Scientist: The target is an M48 family metallopeptidase from Aminiphilus: MKESPEFSFASATTLPFLGRHLPLTVIPPEPGTPLFRLSDERFELRRDGRDRGASLFADWCAAWLRPHIASRLPGLAEKAGVTYSGFSVRTCRSRWGSCSASGRLSFASGLAMAETDLIEYVLVHELCHRREMNHSSRFWNHVERLLPDWRSRRSRLRELSPLLRFFR

The starting minibinder is: MSEEEKEAIRRLLIRALRETMARIVALEFIHAGLAAALRAAGYTEEEVKRAVEEVSRRIDRLEQRYSRLRMLYYKLLGEDPPDDDED

Predicted structure:
């Protein structure tokens, strides 16, 4: 009944990205190569960066996610009929996104692990808080108007929620 | 309201938010593994579906509570609560 209490990035042989599981390979240190990269559908982690693997993956995810969100958020906000005062991407272990009272949006870097329609769901979800701060029936009606299949997307995203604890 | 009273309210609400999120996180771990565990134990697909839906409804209720607590924090203190990862 007793089992290992520790789960670490260094034991992973694949990493999730956009709903796929891509191989992770530790490579030797080489001049001119980054510590962490995606190349030919394989993540490569330099051995001299191994102790920082989780933070390097989180940074890579954030760097990918920022332009993805920037390109999509304005059109979704227009469809939702709302404005927002900006967004950020940061590491977060408990939530995929948030909306402040002032209309600032925040997204977890781990959202890059999810399929793009799940990313879209989170964007819509946070934008709809610009109309309703609570998860009332009115809030879900706004979400449903934009994404009729939101219940399926929410359920699929919940299956991924334990992965947020992957980032420390 | 005095600064001391504000700080007492802040501490209480941050505790409530953290406790609510901890319950959500625990249920999300259960939700993610539940179907596979029940199938391995020999439960029918209908029983698996019902159990998963029950856990989902519990998560929904806690998320609503969490959202209401965040609104209360803003209403009483005039600021958004800190993110769950901030200590």
């Amino acid at each position: 009944m007793k089992e290992s209490p520790e789960f670490s990035f260094a034991s992973a042989t694949t990493l999730p990205f956009l709903g796929r599981h891509l191989p992770l390979t530790v490579i030797p240190p080489e001049p001119g190569t980054p510590l962490f990269r995606l190349s030919d559908e394989r993540f490569e982690l330099r051995r001299d960066g191994r102790d920082r693997g989780a933070s390097l993956f989180a940074d890579w995810c954030a760097a990918w996610l920022r332009p993805h969100i920037a390109s999509r958020l304005p059109g979704l906000a227009e469809k939702a009929g709302v404005t927002y005062s900006g967004f950020s991407v940061r590491t977060c272990r408990s939530r995929w996104g948030s909306c402040s009272a002032s209309g600032r949006l925040s997204f977890a870097s781990g959202l890059a692990m999810a399929e793009t329609d799940l990313i879209e769901y989170v964007l819509v979800h946070e934008l709809c808080h610009r109309r309703e701060m609570n998860h009332s029936s009115r809030f879900w009606n706004h979400v449903e108007r934009l994404l009729p299949d939101w219940r399926s997307r929410r359920s699929r995203l919940r299956e991924l929620s334990p992965l947020l604890r992957f980032f420390r | 309201m005095s600064e001391e009273e504000k700080e007492a309210i802040r501490r209480l609400l941050i505790r409530a938010l953290r406790e609510t999120m901890a319950r959500i996180v625990a249920l999300e771990f259960i939700h993610a593994g539940l179907a596979a565990a029940l199938r391995a134990a020999g439960y029918t697909e209908e029983e698996v579906k019902r159990a998963v839906e029950e856990v989902s409804r519990r998560i929904d209720r806690l998320e609503q509570r969490y959202s209401r607590l965040r609104m209360l924090y803003y209403k009483l203190l005039g600021e958004d609560p800190p993110d769950d990862d901030e200590d």

Colleague: Every structure and outcome here is a computed view of the interface, not an experimental measurement.

Scientist: The first step pairs M71L with D84N. The binder's M71, in helix 2, rests against target M133 and N134, and its loop residue D84 forms a salt bridge with target R95. What happens?

Colleague: Predicted binding is essentially unchanged, so the starting design remains our template, the design we build on. L71 only grazes M133 and N134, and N84 trades the salt bridge for a faint touch on target S94. Neither original contact seems essential.

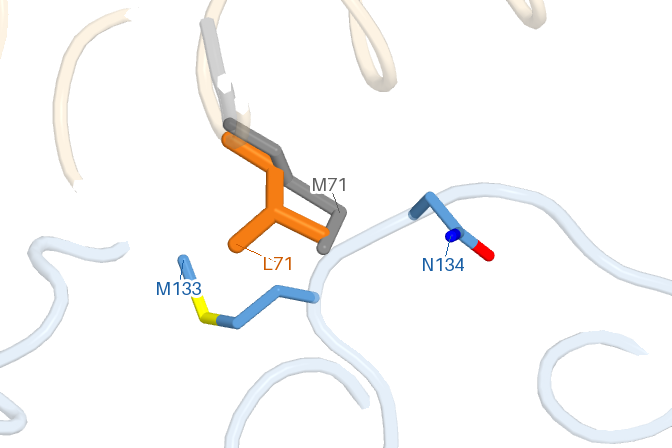
M71L beside target M133 and N134, with the old side chain gray, the new one orange and target residues blue. The close-ups each come from a single predicted structure, whose polar contacts are dashed; the discussion ignores those that don't recur across predictions.

Scientist: What about M71E, replacing that same methionine, together with V52L in helix 2, where the valine has no stable target contact?

Colleague: The modelled interface improves, and both changes enter the template. E71 still lies against target M133 and N134 and adds a hydrogen bond to N134, while L52 stays off the interface. Elsewhere, binder R39 gains a salt bridge to target E159, S67 bonds to the backbone of target H135, and Y74 meets target M133. A polar partner for N134 plausibly helps, but the effects of the two changes can't be separated.

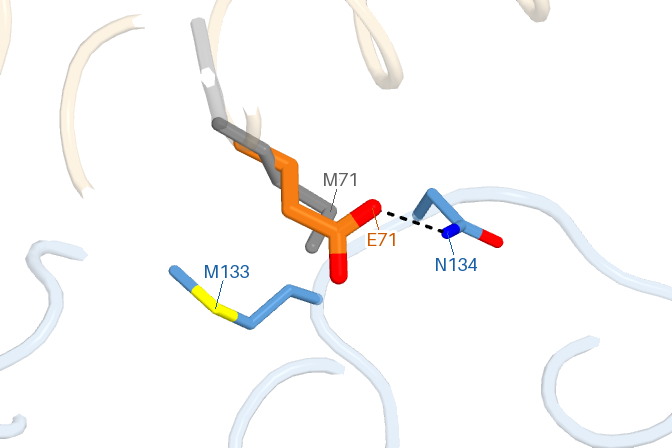
M71E with target M133 and N134.

Scientist: The binder's I30, in helix 1, makes no lasting contact with the target. How does I30H fare?

Colleague: It is predicted to be tolerated, without benefit, so the template keeps I30. Histidine doesn't engage the target either, which probably explains the indifference.

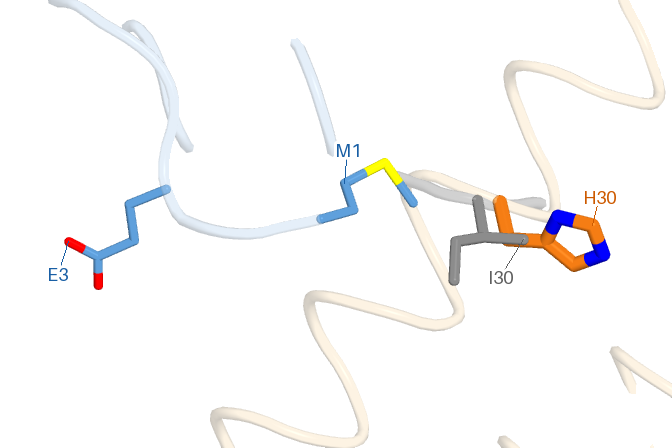
I30H with target M1 and E3.

Scientist: In the binder's loop, D85 forms a salt bridge with target R90 and sits against C92. What does D85G do?

Colleague: Predicted binding stays about level, and D85 is retained. Glycine has no steady hold on the target. Meanwhile, binder R68 settles against target N134, and binder D80 loses its packing against target A101. The D85 side chain appears dispensable.

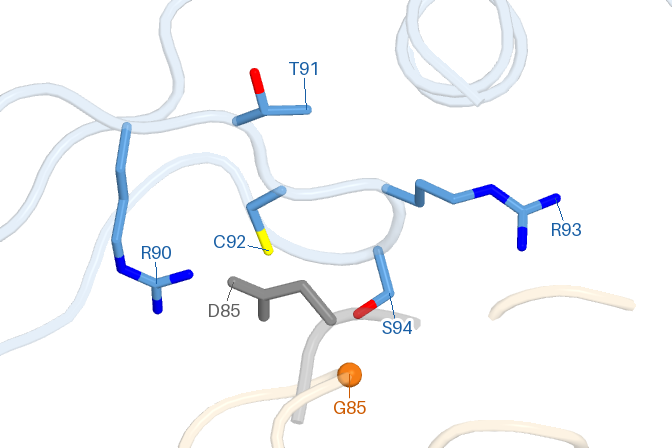
D85G with target R90, T91, C92, R93 and S94.

Scientist: In the same loop, D80 touches target S100 and A101 and hydrogen-bonds to the A101 backbone. And D80Y?

Colleague: That is strongly disfavored by the calculation and is dropped. No reliable binding pose emerges, so there are no new contacts to describe. A small hydrogen-bond acceptor may suit this spot beside the target backbone, where a bulky ring could be hard to accommodate.

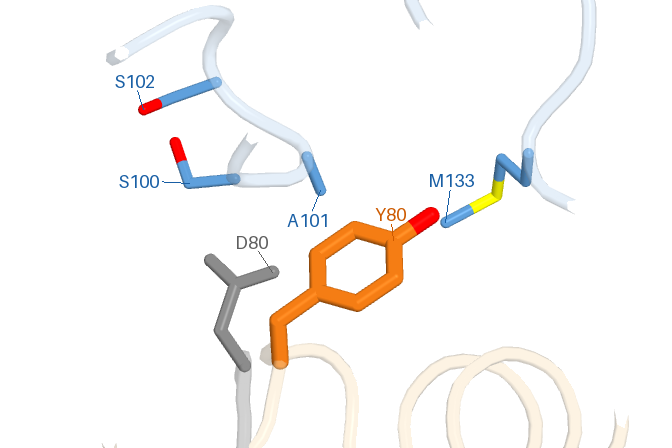
D80Y laid onto the earlier design's pose, with target S100, A101, S102 and M133.

Scientist: Binder A32, in helix 1, lies against target P162. What comes of A32G?

Colleague: The modelled interface deteriorates sharply, so alanine stays. The binder can no longer be placed with confidence. Glycine removes the methyl group that meets the proline ring and also tends to destabilize helices, and either effect could be responsible.

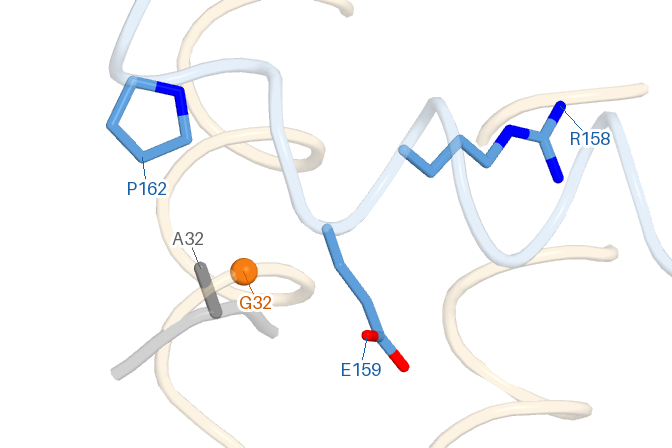
A32G with target R158, E159 and P162.

Scientist: This step combines R70F and E86R. Binder R70, in helix 2, sits near the similarly charged target R95, and the loop's E86 just brushes target R93. What is the result?

Colleague: Predicted binding is reduced, and neither change is kept. F70 leans on target M133, while R86 finds no steady partner. Binder V25, A32 and E63 gain contacts with target S94, E159 and H135 respectively, but D80 stops packing against target A101. Adding arginine near an arginine-rich target loop might outweigh any relief of repulsion at position 70, though either change could be at fault.

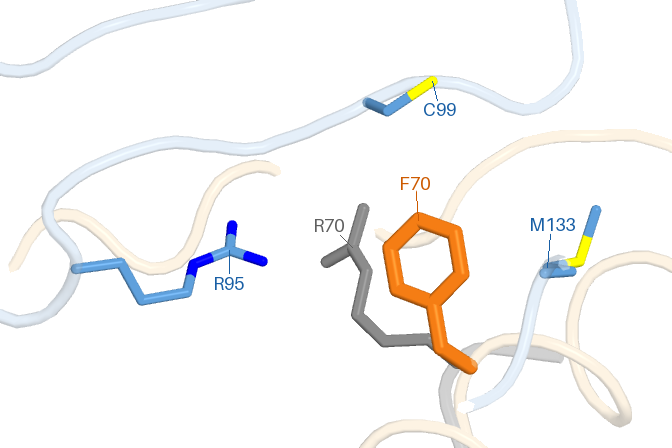
R70F with target R95, C99 and M133.

Scientist: How about A26N with I30R? Both are in the binder's helix 1, and neither original residue consistently touches the target.

Colleague: The calculation has no real preference, and the template stands. N26 and R30 make no stable target contacts either. As with I30H, positions outside the interface seem to have room for polar substitutions.

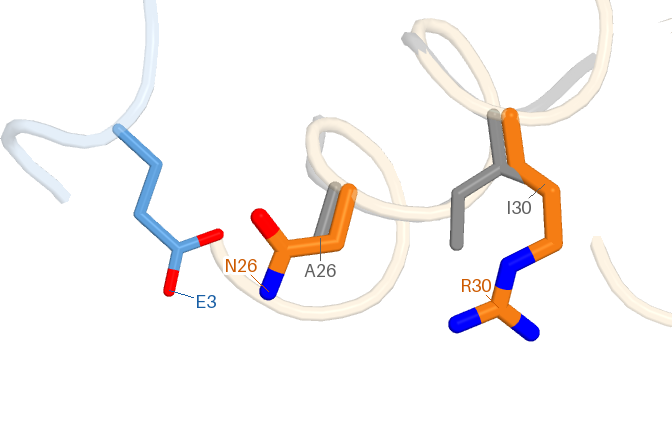
A26N and I30R with target E3.

Scientist: Binder H31, also in helix 1, makes only glancing contact with target E159. What does H31R give?

Colleague: It is predicted to be damaging and is set aside. R31 hydrogen-bonds to target S155, but forms no salt bridge with E159. The contacts don't explain the loss, although a positive charge near target R158 could be unwelcome.

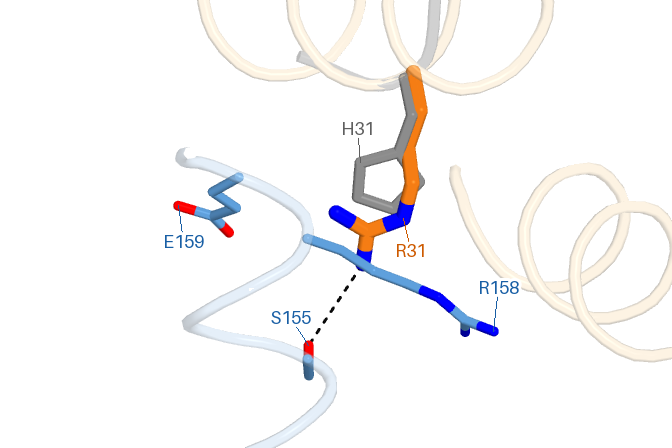
H31R with target S155, R158 and E159.

Scientist: On the binder's helix 2, S56 scarcely reaches target R158. What happens with S56E?

Colleague: Predicted binding is about the same, so serine remains. E56 makes a salt bridge with R158 and a hydrogen bond to target S155. Binder A32 and E63 pick up contacts with target E159 and H135, while D80's packing on target A101 lapses. Since binder D60 and E63 already pair with R158, another acid may have little to add.

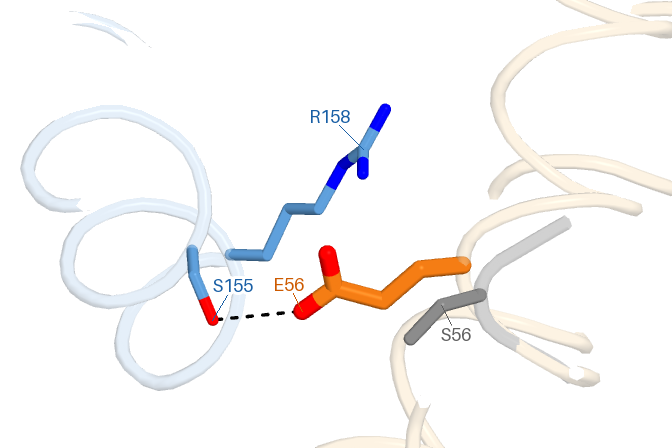
S56E with target S155 and R158.

Scientist: Now take E28Y with E71Q. Binder E28, in helix 1, touches and hydrogen-bonds to target S161, and E71 rests on target M133 and N134, bonding to the latter. How do they do?

Colleague: The modelled interface deteriorates, and both glutamates stay. Y28 lies against target R158 and S161 without the hydrogen bond. Q71 keeps its bond to N134 but loses its packing, and binder Y74 leaves target M133, though V25 gains contact with target S94. The cost could come from the missing bond, the looser fit around M133, or the removal of negative charge.

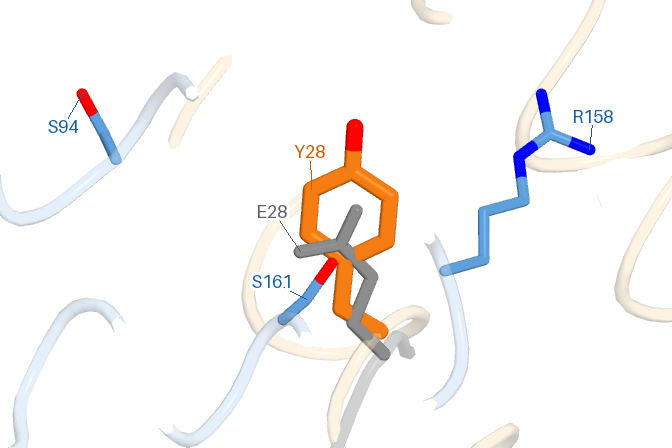
E28Y with target S94, R158 and S161.

Scientist: And if that partner of target S161 is changed alone, as E28A?

Colleague: Predicted binding is greatly reduced, and the change is discarded. The calculation finds no dependable arrangement for the complex. Alanine has neither glutamate's reach nor its carboxylate, which suggests that a long, acidic side chain matters here. That would fit the tyrosine result too.

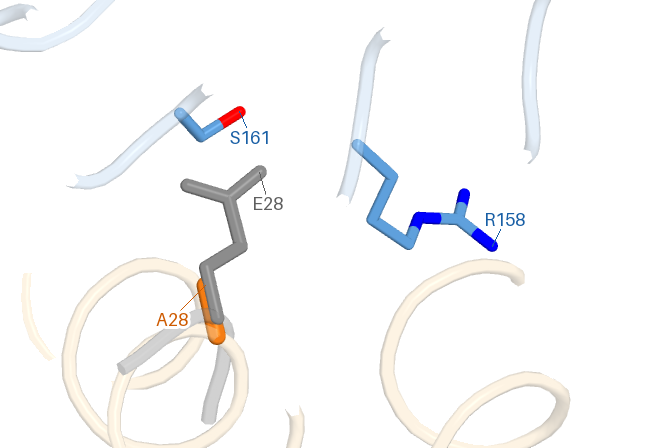
E28A laid onto the earlier design's pose, with target R158 and S161.

Scientist: Back in the binder's loop, D85 pairs with target R90 and touches C92. What about D85N?

Colleague: The change is predicted to be neutral and isn't carried forward. N85 lacks the salt bridge but rests against R90 and C92 and bonds to the backbone of target T91. Binder R68 again meets target N134. With glycine also tolerated, the charge at position 85 looks optional.

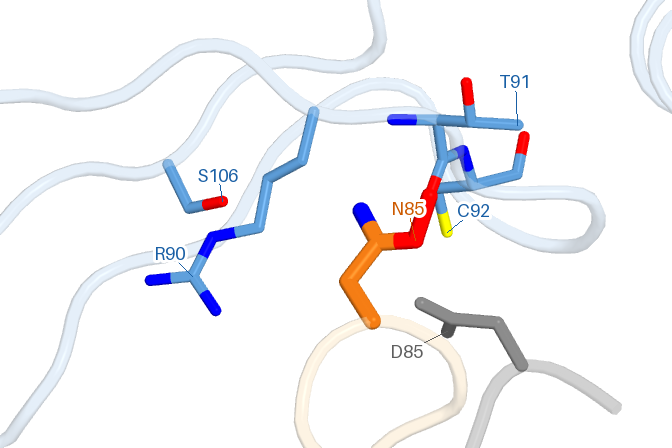
D85N, with the old binder laid onto the new pose, beside target R90, T91, C92 and S106.

Scientist: The template still has H31, lightly touching target E159. What does H31Y give?

Colleague: The calculation favors it, and Y31 joins the template. The tyrosine packs against target R158 and E159. Binder A32 also reaches E159, and S56 gains a hydrogen bond to R158. A broad, neutral ring can probably cover the aliphatic parts of those target side chains better than histidine does, without the positive charge that arginine brings.

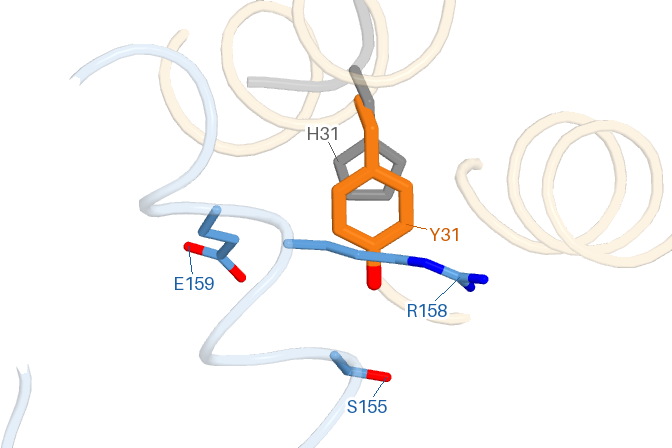
H31Y with target S155, R158 and E159.

Scientist: Binder M21, in helix 1, nestles against target S94 and R95. How does M21I compare?

Colleague: There is little difference in predicted binding, so methionine stays. I21 keeps the contact with R95 and loses the one with S94. A shorter hydrophobic side chain seems to be enough here.

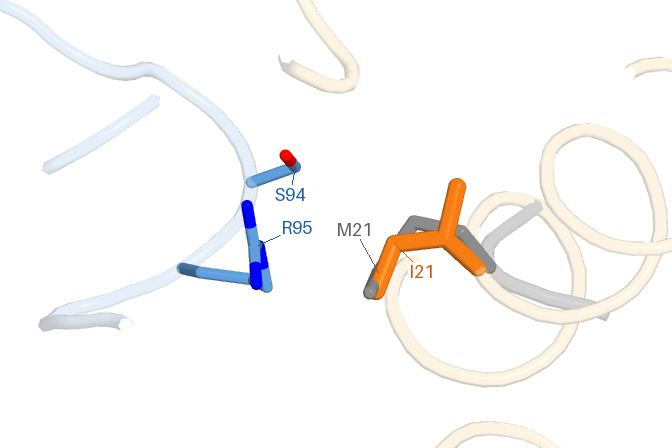
M21I with target S94 and R95.

Scientist: Binder D60, in helix 2, forms salt bridges with target R154 and R158. What follows from D60E?

Colleague: It is disfavored by the calculation, and the template keeps aspartate. E60 pairs with and lies against R154 but gives up R158. Binder S67 also loses its packing and hydrogen bond with target H135. The charge is the same, so the extra methylene probably moves the carboxylate away from where it can serve both arginines.

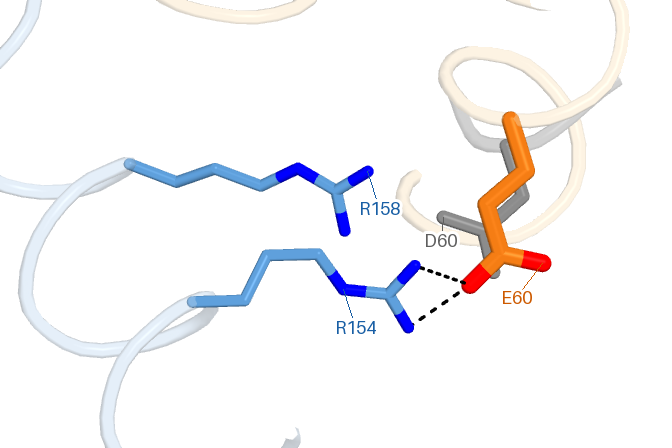
D60E with target R154 and R158.

Scientist: Which design comes out best overall?

Colleague: The one carrying H31Y, V52L and M71E. Its predicted binding is much improved over the start, and its interface is modelled with confidence. Its sequence is: MSEEEKEAIRRLLIRALRETMARIVALEFIYAGLAAALRAAGYTEEEVKRALEEVSRRIDRLEQRYSRLRELYYKLLGEDPPDDDED

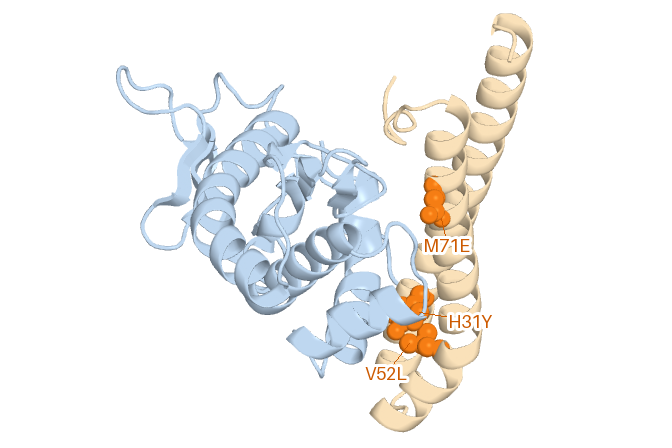
The whole final complex, with the target pale blue, the binder pale orange and side chains that differ from the start as orange spheres.

Scientist: So what does this target want from a binder?

Colleague: The predictions favor well-placed acids and close packing against an arginine-rich surface. Along the target helix from R154 to R165, that means binder aspartate at 60 for R154 and R158, glutamate at 28 for S161, tyrosine at 31 over R158 and E159, and alanine at 32 against P162. Binder F29, R39 and E63 also contact this helix, though no step tests them.

Toward the target's loops, the predictions favor keeping binder D80 at the backbone of target A101. They also favor E71 beside target M133 and N134, although its benefit appears only in combination with L52. Binder positions 21, 26, 30, 84 and 85 accept the substitutions tried.

The changes to avoid, by these predictions, are trimming binder E28 or A32, putting a bulky ring at 80, lengthening D60, placing arginine at 31, and the pairs R70F with E86R and E28Y with E71Q. An added salt bridge or hydrogen bond doesn't guarantee a better modelled interface, and side-chain length and fit appear to matter as much as charge.